Biochemist: The target is low molecular weight phosphotyrosine protein phosphatase, and the binder is a nanobody.

Target sequence: MAQGSGKSVLFVCLGNICRSPIAEAVFRKLVTDAGTSKEWSIDSAATSDWNVGSSPDSRALKCLKSHGIETAHRAQQITRDDFLSYDYILCMDESNLRDLKRKGSQVQNSKAKIELLGSYDPQKKLIIEDPYYGRDEDFETVYQQCIRCCKSFLERT

Starting nanobody: QVQLVESGGGLVQPGGSLRLSCAASGFTFEDYYMNWYRQVPGQGLEWVTSINLNSRAVYADSVKGRFTVSRDNPKSTVSLQMNSLKPEDTGVYYCMATNYIYVSEKHWGQGTQVTVSS

The predicted pose of the binder on its target:
Amino acid sequence: MAQGSGKSVLFVCLGNICRSPIAEAVFRKLVTDAGTSKEWSIDSAATSDWNVGSSPDSRALKCLKSHGIETAHRAQQITRDDFLSYDYILCMDESNLRDLKRKGSQVQNSKAKIELLGSYDPQKKLIIEDPYYGRDEDFETVYQQCIRCCKSFLERT
Amino acid sequence: QVQLVESGGGLVQPGGSLRLSCAASGFTFEDYYMNWYRQVPGQGLEWVTSINLNSRAVYADSVKGRFTVSRDNPKSTVSLQMNSLKPEDTGVYYCMATNYIYVSEKHWGQGTQVTVSS
Repeated sequence: MAQGSGKSVLFVCLGNICRSPIAEAVFRKLVTDAGTSKEWSIDSAATSDWNVGSSPDSRALKCLKSHGIETAHRAQQITRDDFLSYDYILCMDESNLRDLKRKGSQVQNSKAKIELLGSYDPQKKLIIEDPYYGRDEDFETVYQQCIRCCKSFLERT
Repeated sequence: QVQLVESGGGLVQPGGSLRLSCAASGFTFEDYYMNWYRQVPGQGLEWVTSINLNSRAVYADSVKGRFTVSRDNPKSTVSLQMNSLKPEDTGVYYCMATNYIYVSEKHWGQGTQVTVSS
């Protein structure tokens, strides 16, 4: 395995089937296109165990595919080790953030910076809303937010 | 040339154990999501487990707690430890590799037979 820079990011939402898989796939594409993918460990996870083992929502996959992006991700739940392993844990909304900060506070020597992904948005759209009960256009909105935020995040790191 | 070769199948009594191995060649193994599927007689192909680039695994409910998948990137192998085997685990087990970015690029092994029977 190549010895990388050790930068690491975990994208987190409630179910790990709609928002965080889009963010992960977008970020992986960006670093791959920039030729820096070996510098990063990239994954996504859920705060809940509701969807563990599931592929992303078909609407998320359709949205990504329309932008030339695919993913083989299967939903997984965040673990205590993630707070020790990741430099950044980037989540989608205030409920995610609150839960993650509570979980992280229970982990001795946690290194992870727990932040809203939307805090990187140049358009200051802080919250990436859950599109699960929405329409296909809500998934496109999530995608566009993820693109802006991930580009900004990559530039600052 | 891409190649996946499964081994370790066989006949075992209920409650027994088997360890399957899948040797990969012809692609950059660490860029691939590795999977095990099984073909149960009279049924379709069933997803069993996946292990991602970071060696993080997820399992189908039917095998959780009994099966453990692992990968050895330097050796380009993925293994499936199967414990507490049941007759319903009988089937042909396939190793499958999916590129994590280019998902349509899937590579399948030829399978190894697992039979759980008294």

Where is the site?

Structural biologist: It spans the target's loop residues from Glu70 to Thr79, with Gly53, the strand around Asp43, and helix residues including Arg28 and Asp82 alongside. Numbering is sequential, without an antibody scheme. All structures and binding changes here come from computation rather than measurement.

Biochemist: In the nanobody's CDR3, Tyr100 rests against target Arg28, and Ser104's backbone hydrogen-bonds to Glu70. What is the expected effect of Y100F with S104K?

Structural biologist: They are expected to diminish binding greatly. No reliable complex emerges, so neither the lost hydroxyls nor the added charge can be singled out.

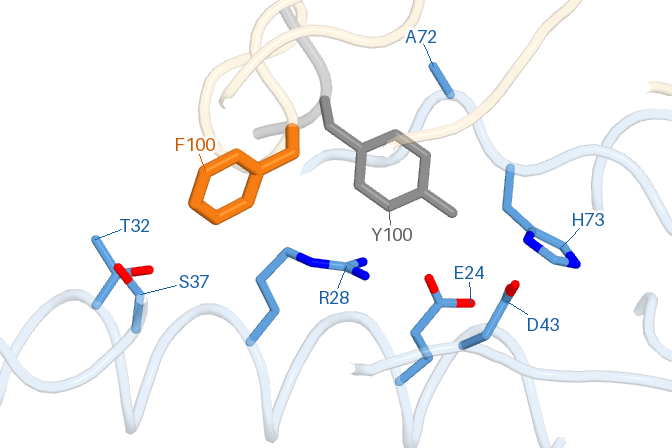
Y100F near target Arg28 and Thr32, with the old side chain gray, the new one orange and target residues blue. Each close-up shows one of several predicted models, with close polar atoms joined by dashes; the text follows the consensus of the predictions, so the two can differ.

Biochemist: In CDR2, Ser50 grazes target Arg74, while Val58 lies against Gly53, Arg74 and Gln76. What happens with S50W and V58Q?

Structural biologist: Predicted binding decreases. Trp50 hydrogen-bonds to Ala72's backbone and meets His73 and Arg74, but Gln58 misses Arg74, and the nanobody's Trp47 loses Gly53. The larger pair may disturb a close fit.

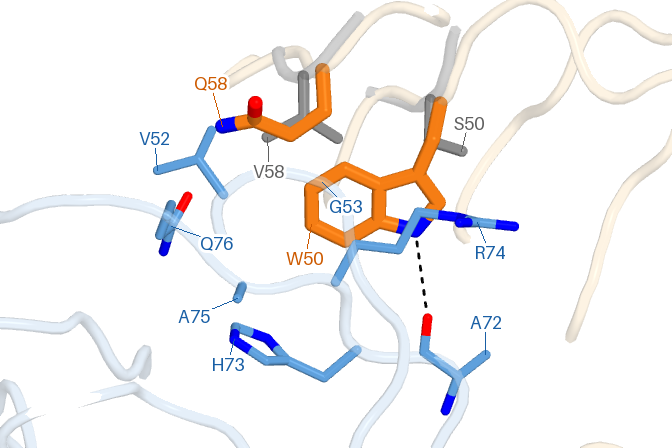
S50W and V58Q beside target Gly53, His73, Arg74 and Gln76.

Biochemist: CDR3's Thr98 sits against target Ala72. How does a binder carrying T98Y fare?

Structural biologist: Binding probably deteriorates sharply. Tyr98 adds a hydrogen bond to Ala72's backbone, yet the nanobody's Tyr33 loses His73. The ring may be too bulky here.

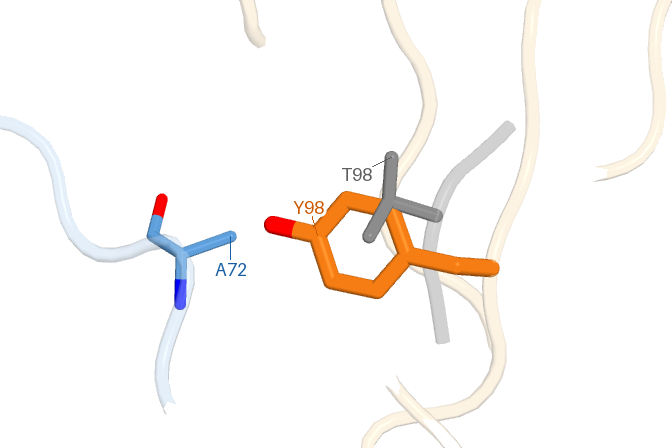
T98Y beside target Ala72.

Biochemist: CDR2's Asn54 hydrogen-bonds to target Asp43 and the Ile42 backbone. Should I expect N54S to boost binding?

Structural biologist: No, expect a decline. Ser54 only brushes Ile42, apparently too short for either bond. The nanobody's Tyr33 also loses His73, and its Val58 loses Gly53.

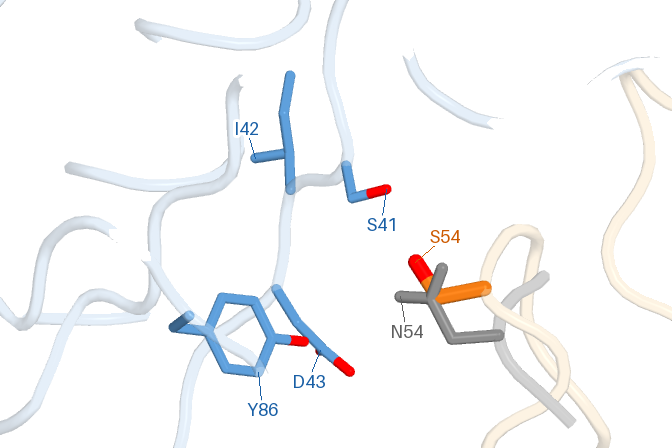
N54S near target Ile42 and Asp43.

Biochemist: Thr98 touches target Ala72, while Val103 lies along Glu70, Thr71 and Ala72, its backbone bonded to Glu70. What should T98V with V103T do?

Structural biologist: They are expected to enhance binding, and this variant becomes the working design. Both swaps preserve shape and contacts, and Thr103 adds another hydrogen bond to Glu70. Its hydroxyl plausibly suits that carboxylate, though the swaps share the credit.

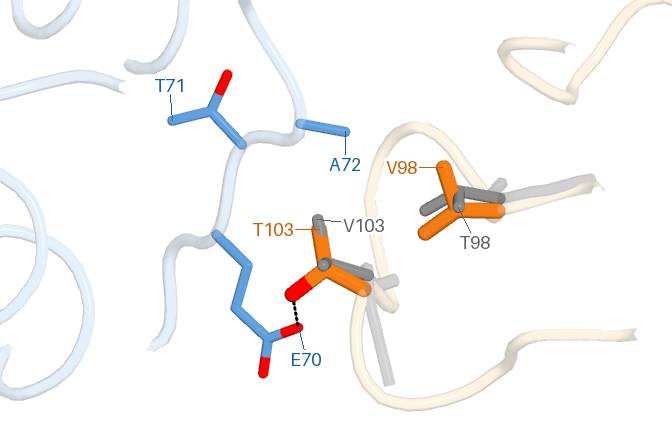
T98V and V103T beside target Glu70, Thr71 and Ala72.

Biochemist: CDR2's Arg56 hydrogen-bonds to target Gln76 and the Gln77 backbone, and forms a salt bridge with Asp82. CDR3's Tyr102 skims Glu70. What happens with R56G and Y102F?

Structural biologist: Predicted binding drops steeply, with no dependable arrangement of the pair. Glycine cannot replace arginine's side-chain bonds, making it the likelier cause.

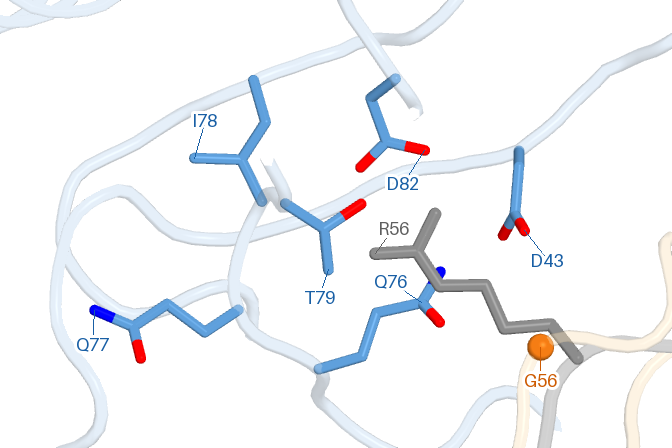
R56G near target Gln76, Gln77 and Asp82.

Biochemist: Thr103 now bonds to target Glu70 and packs along Thr71 and Ala72. What about T103K?

Structural biologist: Binding probably deteriorates badly. Lys103 holds no lasting contact, and the nanobody's Ser50 loses a hydrogen bond it makes to Arg74 in the working design. Compact shape seems to matter more than a charge opposite to Glu70's.

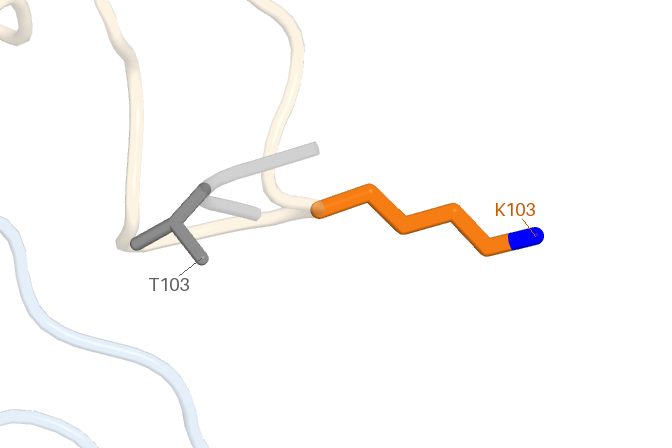
T103K with the old binder laid onto the new pose, and no target residue close enough to draw.

Biochemist: CDR1's Glu30 just reaches target Lys38, and Arg56 engages Gln76, Gln77 and Asp82. Should I expect a boost from E30Y with R56L?

Structural biologist: No, expect a large decline. The model cannot place the nanobody with confidence. Leucine's lack of charge and hydrogen-bond donors may explain it, though Tyr30 could contribute.

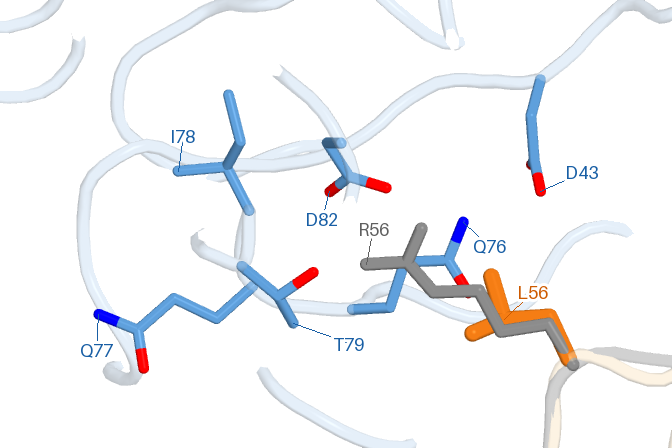
R56L laid onto the earlier design's pose, near target Gln76, Gln77 and Asp82.

Biochemist: CDR2's Asn52 hydrogen-bonds to target Asp43, and Tyr100 leans on Arg28. What is expected of N52R with Y100F?

Structural biologist: They are expected to diminish binding substantially. Phe100 keeps Arg28, while Arg52 gains a salt bridge to Asp43 and hydrogen bonds to His73, Gln76 and the Arg74 backbone. However, the nanobody's Ser50 and Asn54 lose their bonds to Arg74 and Ile42, so arginine may crowd its neighbours.

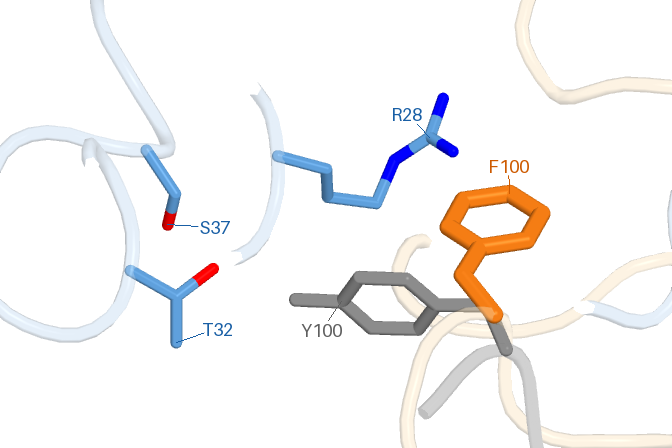
Y100F near target Arg28, Thr32 and Ser37.

Biochemist: With Arg56 bridging to target Asp82 and Tyr100 against Arg28, what happens on introducing R56P and Y100L?

Structural biologist: Predicted binding falls heavily, and no trustworthy pose results. Proline removes the charge and constrains the backbone, which could suffice; leucine's share is unknown.

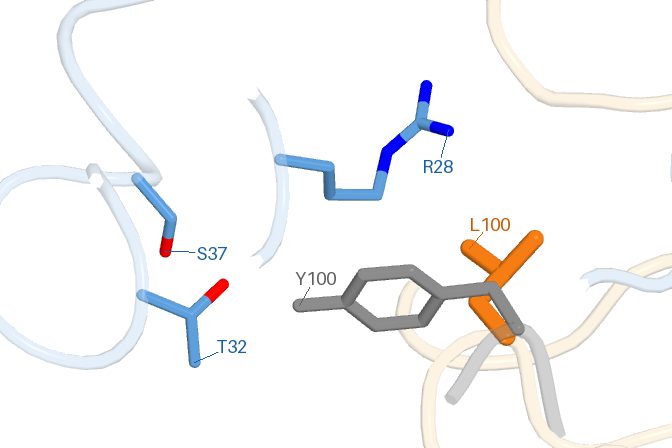
Y100L laid onto the earlier design's pose, near target Arg28 and Thr32.

Biochemist: What about R56L alone, replacing the arginine that holds target Gln76, Gln77 and Asp82?

Structural biologist: Binding probably deteriorates severely, again without a credible complex. This isolates position 56 and suggests that a hydrophobic side chain cannot stand in for arginine's salt bridge and hydrogen bonds.

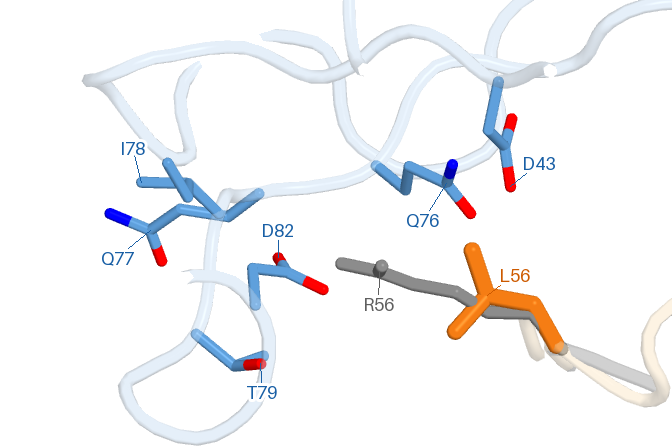
R56L alone, laid onto the earlier design's pose beside target Gln76, Gln77 and Asp82.

Biochemist: CDR1's Asp31 grazes target Lys38, and Val58 covers Gly53, Arg74 and Gln76. Should I expect D31Q with V58T to help?

Structural biologist: No, expect a steep decline. Gln31 has no persistent partner, Thr58 retains only Arg74, and the nanobody's Thr103 slips off Ala72. Position 58 may prefer a nonpolar surface, but losing the charge near Lys38 could also matter.

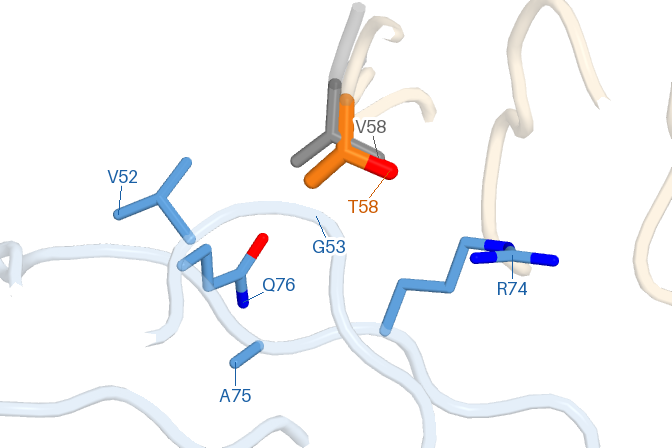
V58T near target Gly53, Arg74 and Gln76.

Biochemist: Asn52 bonds to target Asp43, and Thr103 to Glu70. What is the expected effect of N52H with T103R?

Structural biologist: They are expected to diminish binding greatly, leaving the placement uncertain. Arginine may repeat lysine's poor fit at 103, though histidine could add to it.

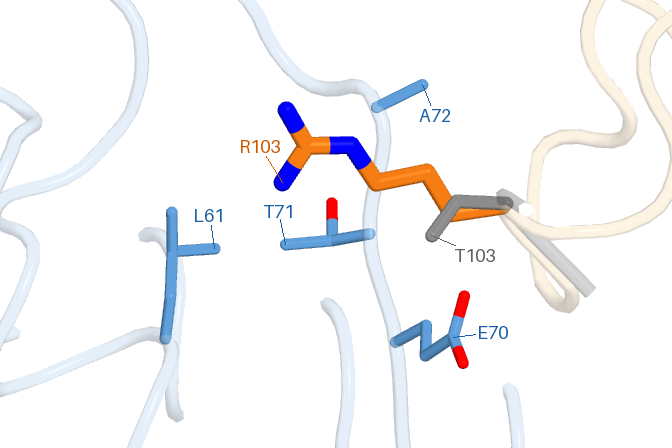
T103R near target Glu70, Thr71 and Ala72.

Biochemist: CDR2's Leu53 brushes target Arg28, and Tyr102 skims Glu70. What happens with L53I and Y102T?

Structural biologist: Predicted binding increases, and both swaps enter the working design. The new residues touch the same partners just as lightly, so the contacts do not explain the gain.

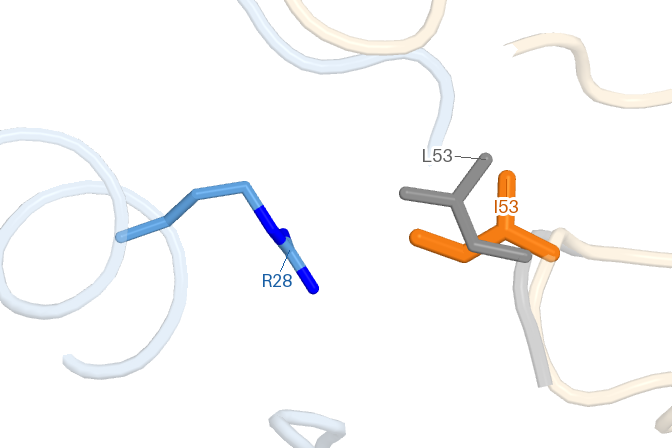
L53I near target Arg28.

Biochemist: Tyr100 still rests on target Arg28. What happens when the binder carries Y100A?

Structural biologist: Binding probably improves, making this the working design. Ala100 leaves Arg28 and lightly touches Glu70, Thr71 and Ala72. A small residue may let CDR3 settle more comfortably. The earlier phenylalanine and leucine remained bulky and came with other swaps.

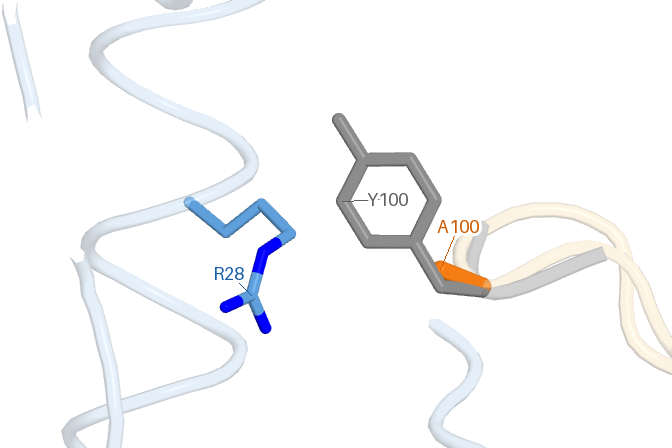
Y100A near target Arg28.

Biochemist: Asn54 links target Ile42 and Asp43. Should I expect N54Y to boost binding?

Structural biologist: No, expect a decline. Tyr54 packs against Ser41 and Ile42 and keeps the backbone bond, but loses Asp43. The nanobody's Tyr37 gains a bond to Arg74, while its Val58 loses Gly53 and Arg74. As with serine, the missing Asp43 bond is a plausible cost.

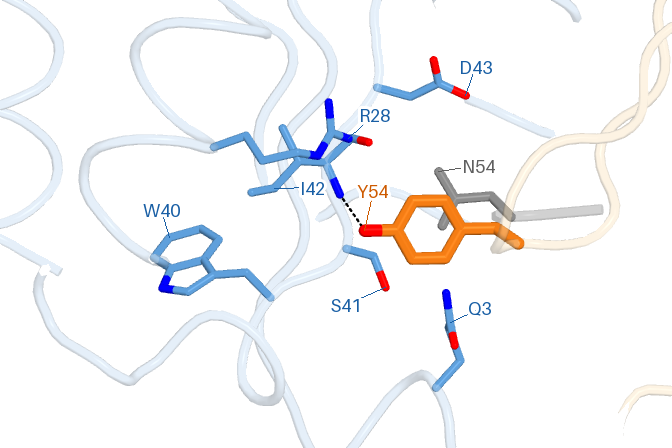
N54Y near target Ser41, Ile42 and Asp43.

Biochemist: Asn52 bonds to target Asp43, while Arg56 contacts Gln76, Gln77 and Asp82. What should N52H with R56S do?

Structural biologist: They are expected to diminish binding sharply, and no convincing complex forms. That matches every other loss of Arg56, so histidine's own effect stays unresolved.

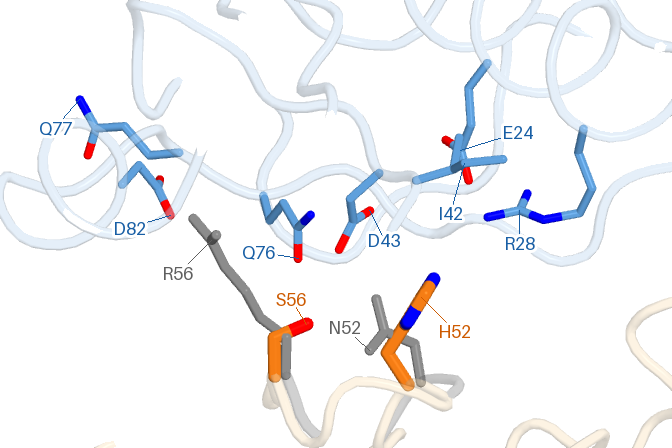
N52H and R56S laid onto the earlier design's pose, near target Asp43, Gln76 and Asp82.

Biochemist: Which design is best overall?

Structural biologist: The one carrying L53I, T98V, Y100A, Y102T and V103T. It is predicted to bind far better than the start, with a confidently modelled interface.

Final sequence: QVQLVESGGGLVQPGGSLRLSCAASGFTFEDYYMNWYRQVPGQGLEWVTSININSRAVYADSVKGRFTVSRDNPKSTVSLQMNSLKPEDTGVYYCMAVNAITTSEKHWGQGTQVTVSS

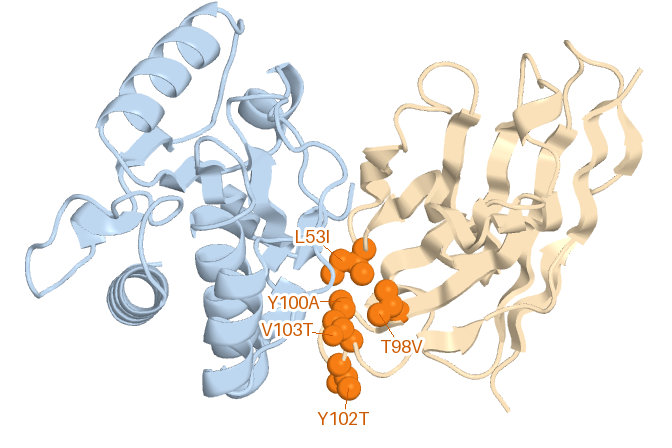
The final complex, with the target pale blue, the binder pale orange and side chains that differ from the start as orange spheres.

Biochemist: What does this target want from a binder?

Structural biologist: The predictions favor a polar CDR2: Arg56 reaching target Asp82 and the Gln77 backbone, Asn52 and Asn54 bonding to Asp43, and a small Ser50 bonding to Arg74. Beside these, the nanobody's Trp47 and Val58 pack against Gly53 and Arg74, and its Tyr33 against Ala72 and His73.

In CDR3 they favor compact residues: Val98 against target Ala72, Thr103 bonding to Glu70, and alanine at 100. Ile53 and Thr102 help as a pair, for unclear reasons.

They argue against replacing Arg56 or Asn54, putting a large ring at 98, or placing a long, positively charged side chain at 103. Extra bonds are no guarantee either, since several variants that gain them lose neighbouring contacts and are predicted to bind less well.